The starting design is a helical minibinder of 94 residues, set against the protein arginine phosphatase YwlE from Clostridiaceae.

Target sequence: MKLLFVCTGNTCRSPMAQEIAKKVLAEKGIDAKVSSAGIYAFMGTSASENSLKVMEEIGLDLSNHMASLLDRKMLEENDIILTMTQGHKESIISSAPDFKDKIYTFGEYIGIGKDIIDPFGGSVDVYRSCRQQLEDYTYKLLEII

Starting binder sequence: QRVFSFEEIKEAKQLFQSEEIEKGFRLLIEIVQHTDDPEAVRYMLGQIVERLGKKVGFEEARKKLAESDLSEEKKELARELVDKYERRAEERAQ

The binder meets the target mainly through helices 1 and 3. Near its N-terminus, F6 lies among target L70, D71, R72, L75, S95 and A96. Further along helix 1, binder I9, K10, K13, F16 and Q17 line target L69 and the loop from Y40 to M43. From helix 3, binder Y43 touches target T8, G9, Y40 and F42, while binder E39 hydrogen-bonds to target T8 and H88 and forms a salt bridge with target R13.

All structures and binding outcomes here come from computational prediction, and none has been measured. Each trial makes substitutions in the template, meaning the best design so far, and is compared with it.

## Trial 1: T35→I/D83→E

Grafting T35→I/D83→E onto the starting design improves its predicted grip on the target. Binder T35, in a loop, only grazes target Y40, whereas isoleucine settles against the ring. Position 83, in helix 5, has no lasting target contact with either side chain. Added nonpolar contact is the likelier explanation, though the substitutions are not tested separately. Both enter the template.

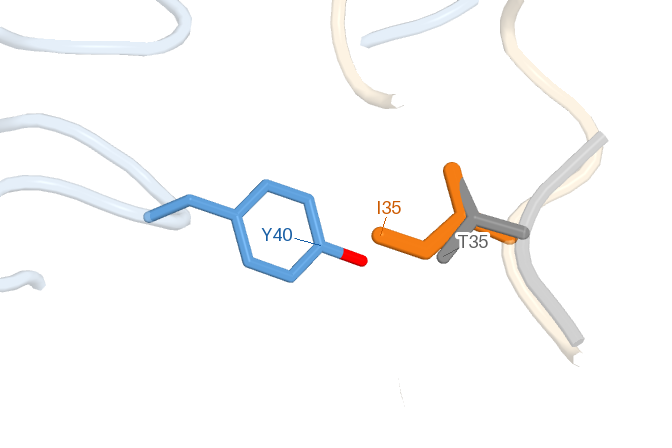
T35→I beside target Y40, with the old side chain in gray, the new one in orange and the target in blue. Each close-up shows one of several predicted models, with close polar atoms joined by dashes; the discussion ignores those that don't recur across predictions.

## Trial 2: Q17→M

Given Q17→M, the model expects essentially unaltered binding. In binder helix 1, glutamine only brushes target F42 in this template, and methionine makes fuller contact. A nonpolar chain suits an aromatic neighbor, but the extra contact brings no clear benefit, and the template keeps Q17.

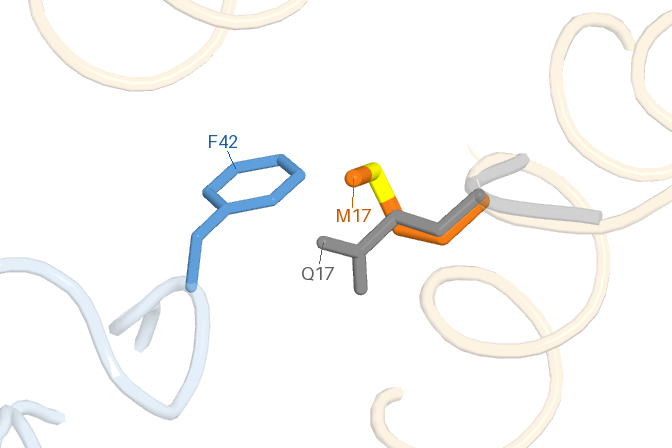
Q17→M next to target F42.

## Trial 3: M44→I

For the M44→I variant, we'd expect weaker binding than the template's. Both side chains rest against target Y40 from binder helix 3, so the contacts do not explain the loss. Flexible methionine may fit the ring better than β-branched isoleucine, which is also less favorable in a helix. M44 stays.

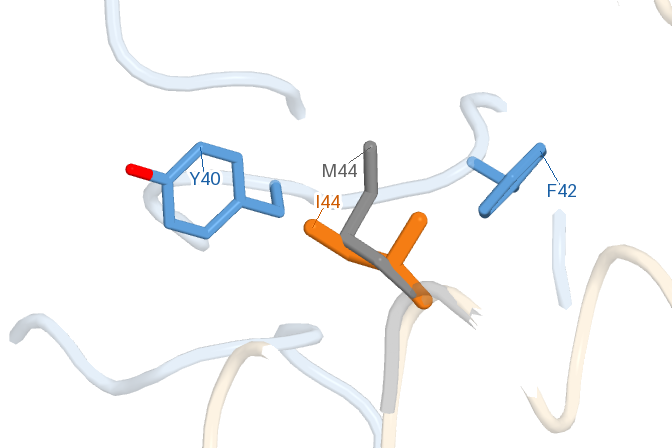
M44→I with target Y40 and F42.

## Trial 4: L28→V/Y43→P

L28→V/Y43→P is notable for greatly impairing predicted binding. In binder helix 2, the shorter valine no longer reaches target F42. Proline at binder position 43 keeps target T8 and picks up F120, but gives up G9, Y40 and F42. New contacts from binder I31, R42 and I48 do not compensate. Lost packing and a proline straining helix 3 could both contribute, and the pair is dropped.

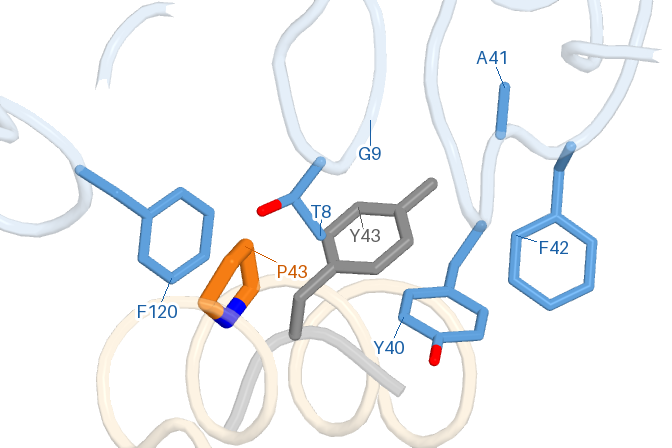
Y43→P among target T8, G9, Y40, A41, F42 and F120.

## Trial 5: K10→T/Y43→F

Grafting K10→T/Y43→F onto the template loosens its modelled grip. Threonine in binder helix 1 still touches target L69, and phenylalanine keeps the tyrosine's partners, target T8, G9, Y40 and F42. Binder M44 gains target F42, while binder V3 leaves target S95. These small shifts do not identify a cause, and neither substitution is kept.

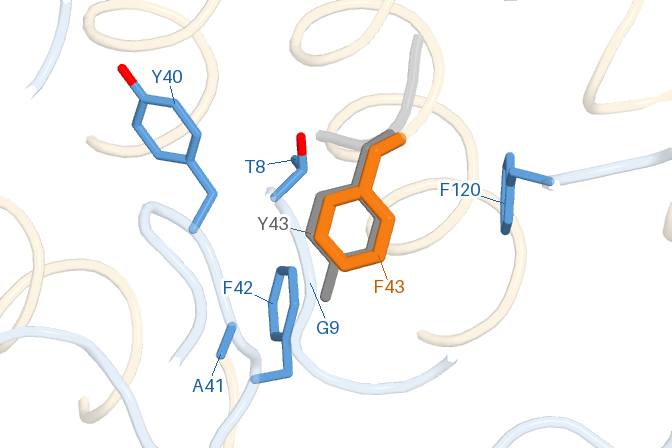
Y43→F with target T8, G9, Y40, A41, F42 and F120.

## Trial 6: F6→N/K10→W

Given F6→N/K10→W, the model expects greatly diminished binding. At binder position 6, asparagine hydrogen-bonds to the backbone of target L70 and touches D71, but loses R72, L75 and A96. Binder W10 keeps target L69 and adds M43, while binder K13 loses L69. A small polar group probably cannot fill the space the phenyl ring occupied, although the tryptophan may share the cost. The template is unchanged.

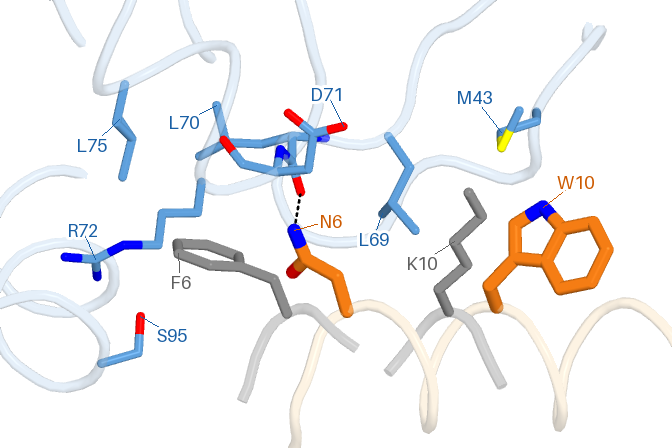
F6→N/K10→W with target M43, L69, L70, D71, R72, L75 and S95.

## Trial 7: I31→T

For the I31→T variant, we'd expect binding to be weaker than the template's. This position in binder helix 2 only skims target Y40 with either residue, so direct contacts offer little explanation. Isoleucine may support the binder's own helix packing better than polar threonine does. I31 is retained.

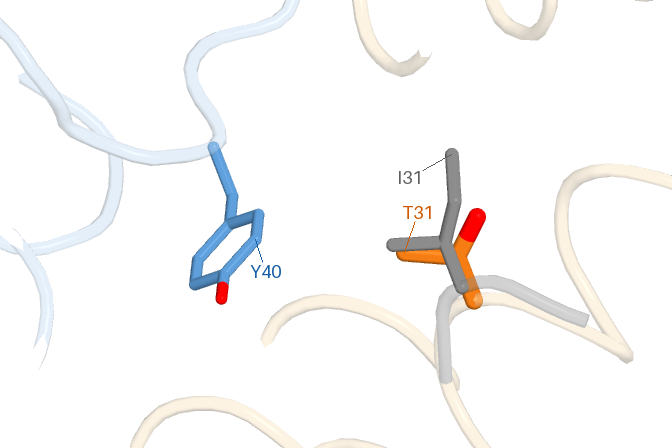
I31→T near target Y40.

## Trial 8: Y43→E

Y43→E merits a look because it impairs predicted binding. The glutamate in binder helix 3 hydrogen-bonds to target T8, forms a salt bridge with target R13 and touches F120. However, it abandons target G9, Y40 and F42 and brings a negative charge close to target D118. The polar gains apparently fail to pay for lost ring packing and charge repulsion, so Y43 stays.

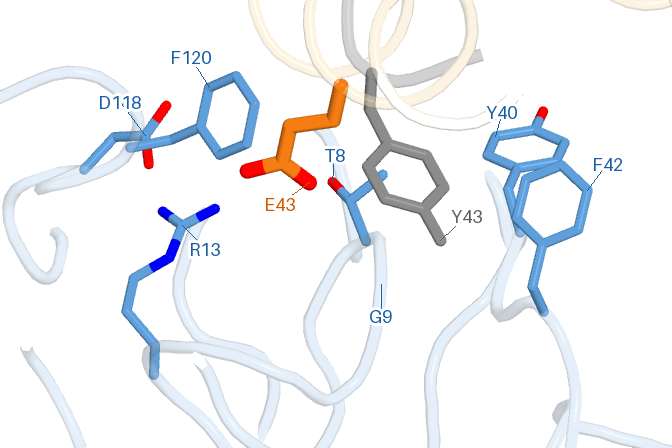
Y43→E among target T8, G9, R13, Y40, F42, D118 and F120.

## Trial 9: I9→W

Grafting I9→W onto the template sharply loosens its predicted grip. Isoleucine in binder helix 1 contacts target Y40, and tryptophan extends to F42 and L69 as well. Meanwhile, binder K13 loses both its packing and its backbone hydrogen bond with target Y40, and binder F6 loses target A96. The indole seems too bulky to fit without disturbing its neighbors. I9 remains.

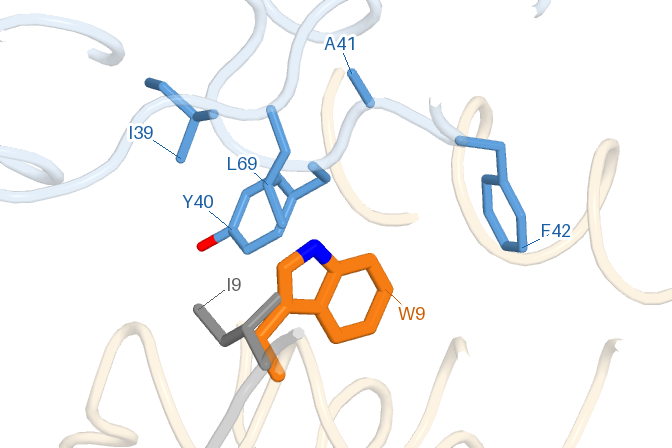
I9→W with target I39, Y40, A41, F42 and L69.

## Trial 10: F6→Y/K13→R

Given F6→Y/K13→R, the model expects much poorer binding. Binder Y6 keeps target L70, D71 and L75 but loses R72 and A96. Arginine at binder position 13 adds a hydrogen bond to the backbone of target A41 but loses L69. Each substitution adds polar bulk and sheds packing, so either could be responsible. Both are discarded.

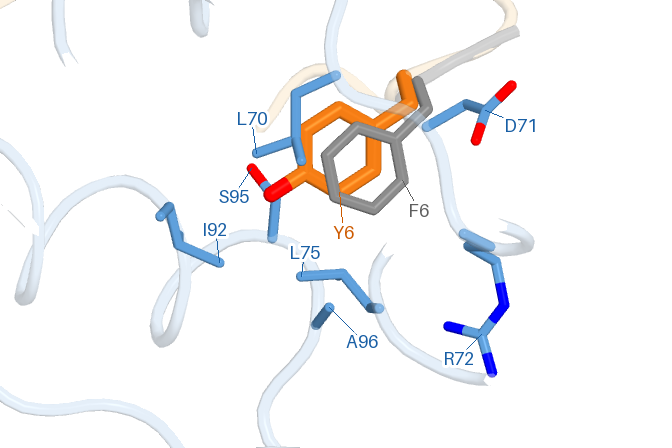
F6→Y among target L70, D71, R72, L75, I92, S95 and A96.

## Trial 11: L28→F/D37→E

For the L28→F/D37→E variant, we'd expect far weaker binding than the template's. Binder F28 meets target F42, as leucine does. Binder D37, in a loop, lightly touches target G87 and H88, while the longer glutamate lies against G87 and hydrogen-bonds to T85. The contacts do not account for so large a loss, though a ring at position 28 might crowd the binder's helices. The pair is not kept.

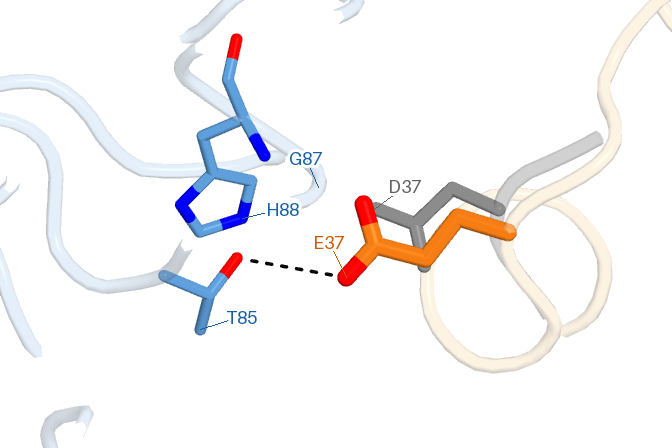
D37→E near target T85, G87 and H88.

## Trial 12: K13→I

K13→I deserves attention because it improves predicted binding. Isoleucine in binder helix 1 gives up the lysine's hydrogen bond to the backbone of target Y40 and its contact with A41, but keeps Y40, F42 and L69 as packing partners. Binder Q14 now touches target M43, binder Q17 hydrogen-bonds to the M43 backbone, and binder R42 reaches target F120. A compact, uncharged side chain plausibly suits this largely nonpolar patch and lets its neighbors settle closer. K13→I joins the template.

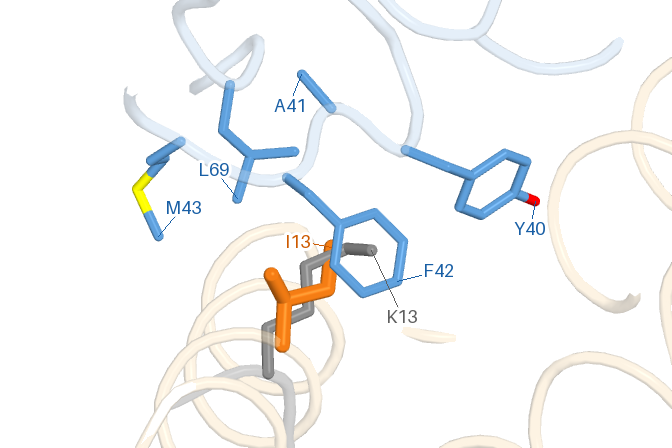
K13→I with target Y40, A41, F42, M43 and L69.

## Trial 13: F4→M/F16→Q

Grafting F4→M/F16→Q onto the template weakens its computed hold. Binder position 4, in the N-terminal loop, keeps its backbone hydrogen bond to target S95, and binder Q16 still touches target F42. Binder V3 gains target S94, but binder R51 loses a hydrogen bond to target T45. Glutamine may be a poorer partner for F42 than a ring is, though the two substitutions cannot be told apart here. Both phenylalanines stay.

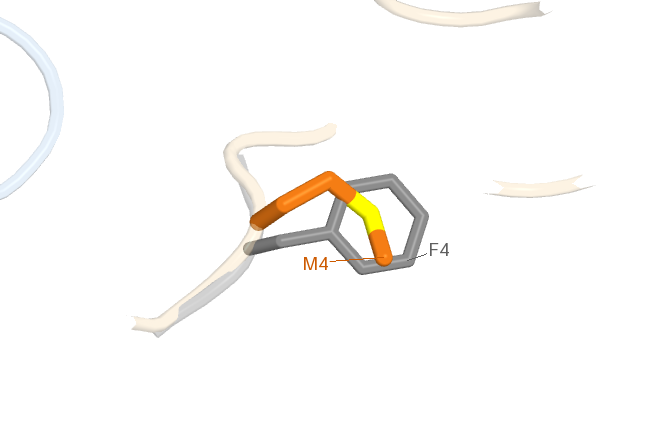
F4→M, with no target residue close enough to be drawn.

## Trial 14: Q17→M

Given Q17→M, now alongside binder I13, the model expects about the same binding. Methionine keeps the contact with target F42 but cannot make the glutamine side chain's hydrogen bond to the backbone of target M43. As in trial 2, the position appears to tolerate either residue, and the template keeps Q17.

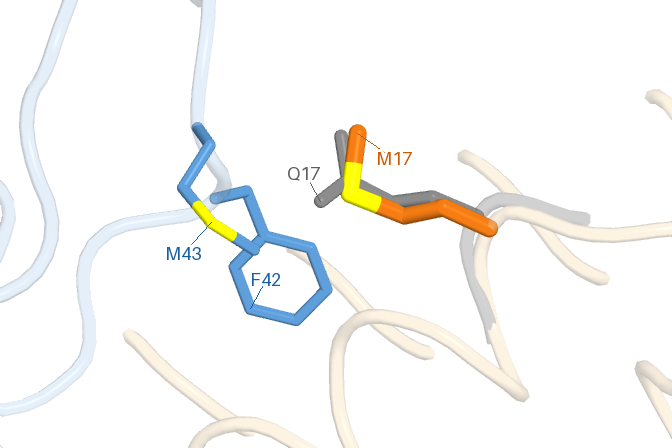
Q17→M beside target F42 and M43.

## Trial 15: F4→S/I13→Y

For the F4→S/I13→Y variant, we'd expect binding to fall below the template's. Binder S4 loses the backbone hydrogen bond to target S95. Binder Y13 hydrogen-bonds to the backbone of target Y40 and adds A41, but leaves L69. Binder Q14 and Q17 lose their links to target M43, and binder F16 loses target F42, despite some new contacts elsewhere. The large ring may displace helix 1, and the serine may loosen the N-terminus. Neither is adopted.

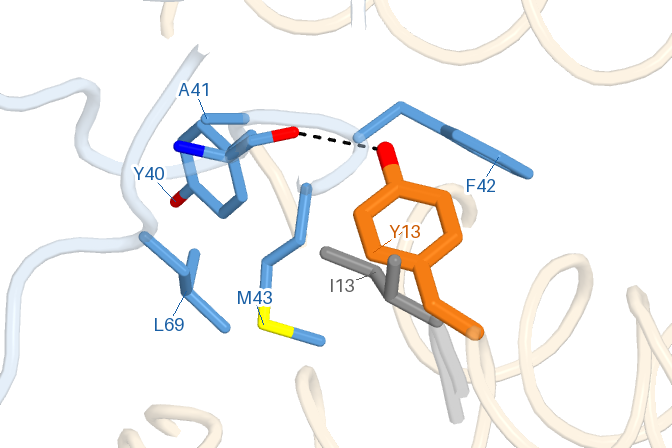
I13→Y with target Y40, A41, F42, M43 and L69.

## Trial 16: K10→R/Y43→F

K10→R/Y43→F is of interest because it hardly moves predicted binding. Binder R10 meets target L69 as lysine does, and binder F43 keeps target T8, G9, Y40 and F42 while adding F120. The tyrosine hydroxyl thus looks dispensable here. This hints that threonine was the liability in trial 5, although the template has changed since. K10 and Y43 remain.

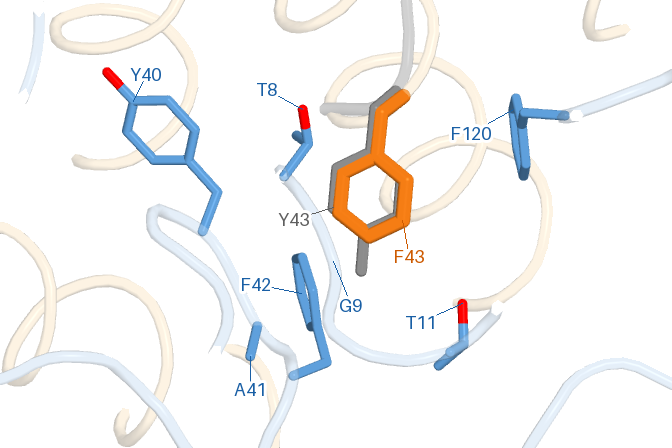
Y43→F among target T8, G9, T11, Y40, A41, F42 and F120.

## Trial 17: F6→W/I13→E

Grafting F6→W/I13→E onto the template greatly loosens its predicted grip. Binder W6 keeps all the phenylalanine's partners, but nearby F4 loses its hydrogen bond to target S95. Binder E13 hydrogen-bonds to the backbone of target M43 while losing Y40 and L69, and binder F16 and Q17 come away from target F42. A charge in the nonpolar patch and excess bulk at position 6 are both plausible causes. The pair is dropped.

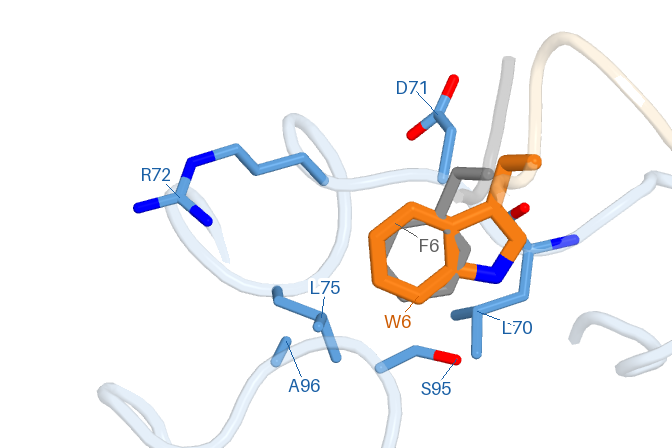
F6→W among target L70, D71, R72, L75, S95 and A96.

## Trial 18: I9→W

Given I9→W on the template carrying I13, the model expects greatly diminished binding. Tryptophan keeps target Y40 and adds L69, with no contacts lost elsewhere, so the contacts alone do not explain the result. Together with trial 9, it suggests that this binder position has too little room for an indole. I9 stays.

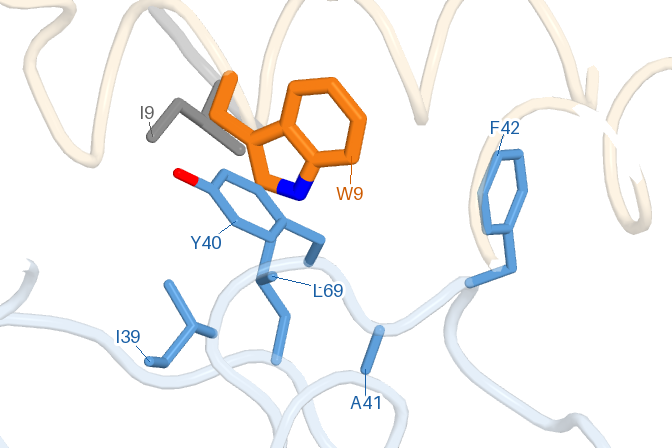
I9→W beside target I39, Y40, A41, F42 and L69.

## The best design and what the target favors

The best design is the one from trial 12, carrying K13→I/T35→I/D83→E. It is predicted to bind far better than the starting design, and its interface is modelled with confidence.

Final binder sequence: QRVFSFEEIKEAIQLFQSEEIEKGFRLLIEIVQHIDDPEAVRYMLGQIVERLGKKVGFEEARKKLAESDLSEEKKELARELVEKYERRAEERAQ

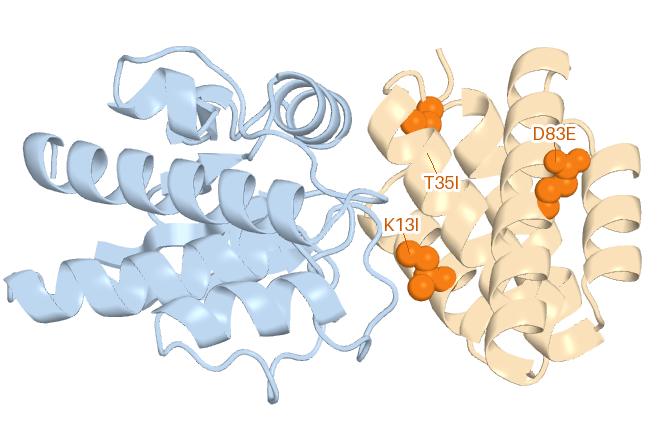
The final complex, with the target in pale blue, the binder in pale orange and the side chains that differ from the start as orange spheres.

The predictions favor well-fitted nonpolar side chains around target Y40, F42 and L69. On the binder, that means isoleucine at 9 and 13, methionine at 44 and probably isoleucine at 35, with I31 close by. Binder L28 and F16, both against target F42, are best retained, though they were only changed in pairs. The same caveat applies to binder F6, whose site around target L70, L75 and A96 seems to prefer phenylalanine to asparagine, tyrosine or tryptophan.

Binder position 43 favors an aromatic ring across target T8, G9, Y40 and F42. Position 17 accepts glutamine or methionine, and position 10 appears to accept lysine or arginine. Binder E39 keeps its polar links to target T8, R13 and H88 in the best design, but its importance is untested.

The predictions argue against tryptophan at binder position 9, glutamate or proline at 43, and probably charged or bulky residues at 13. Above all, they disfavor trading close nonpolar packing for a new hydrogen bond or salt bridge.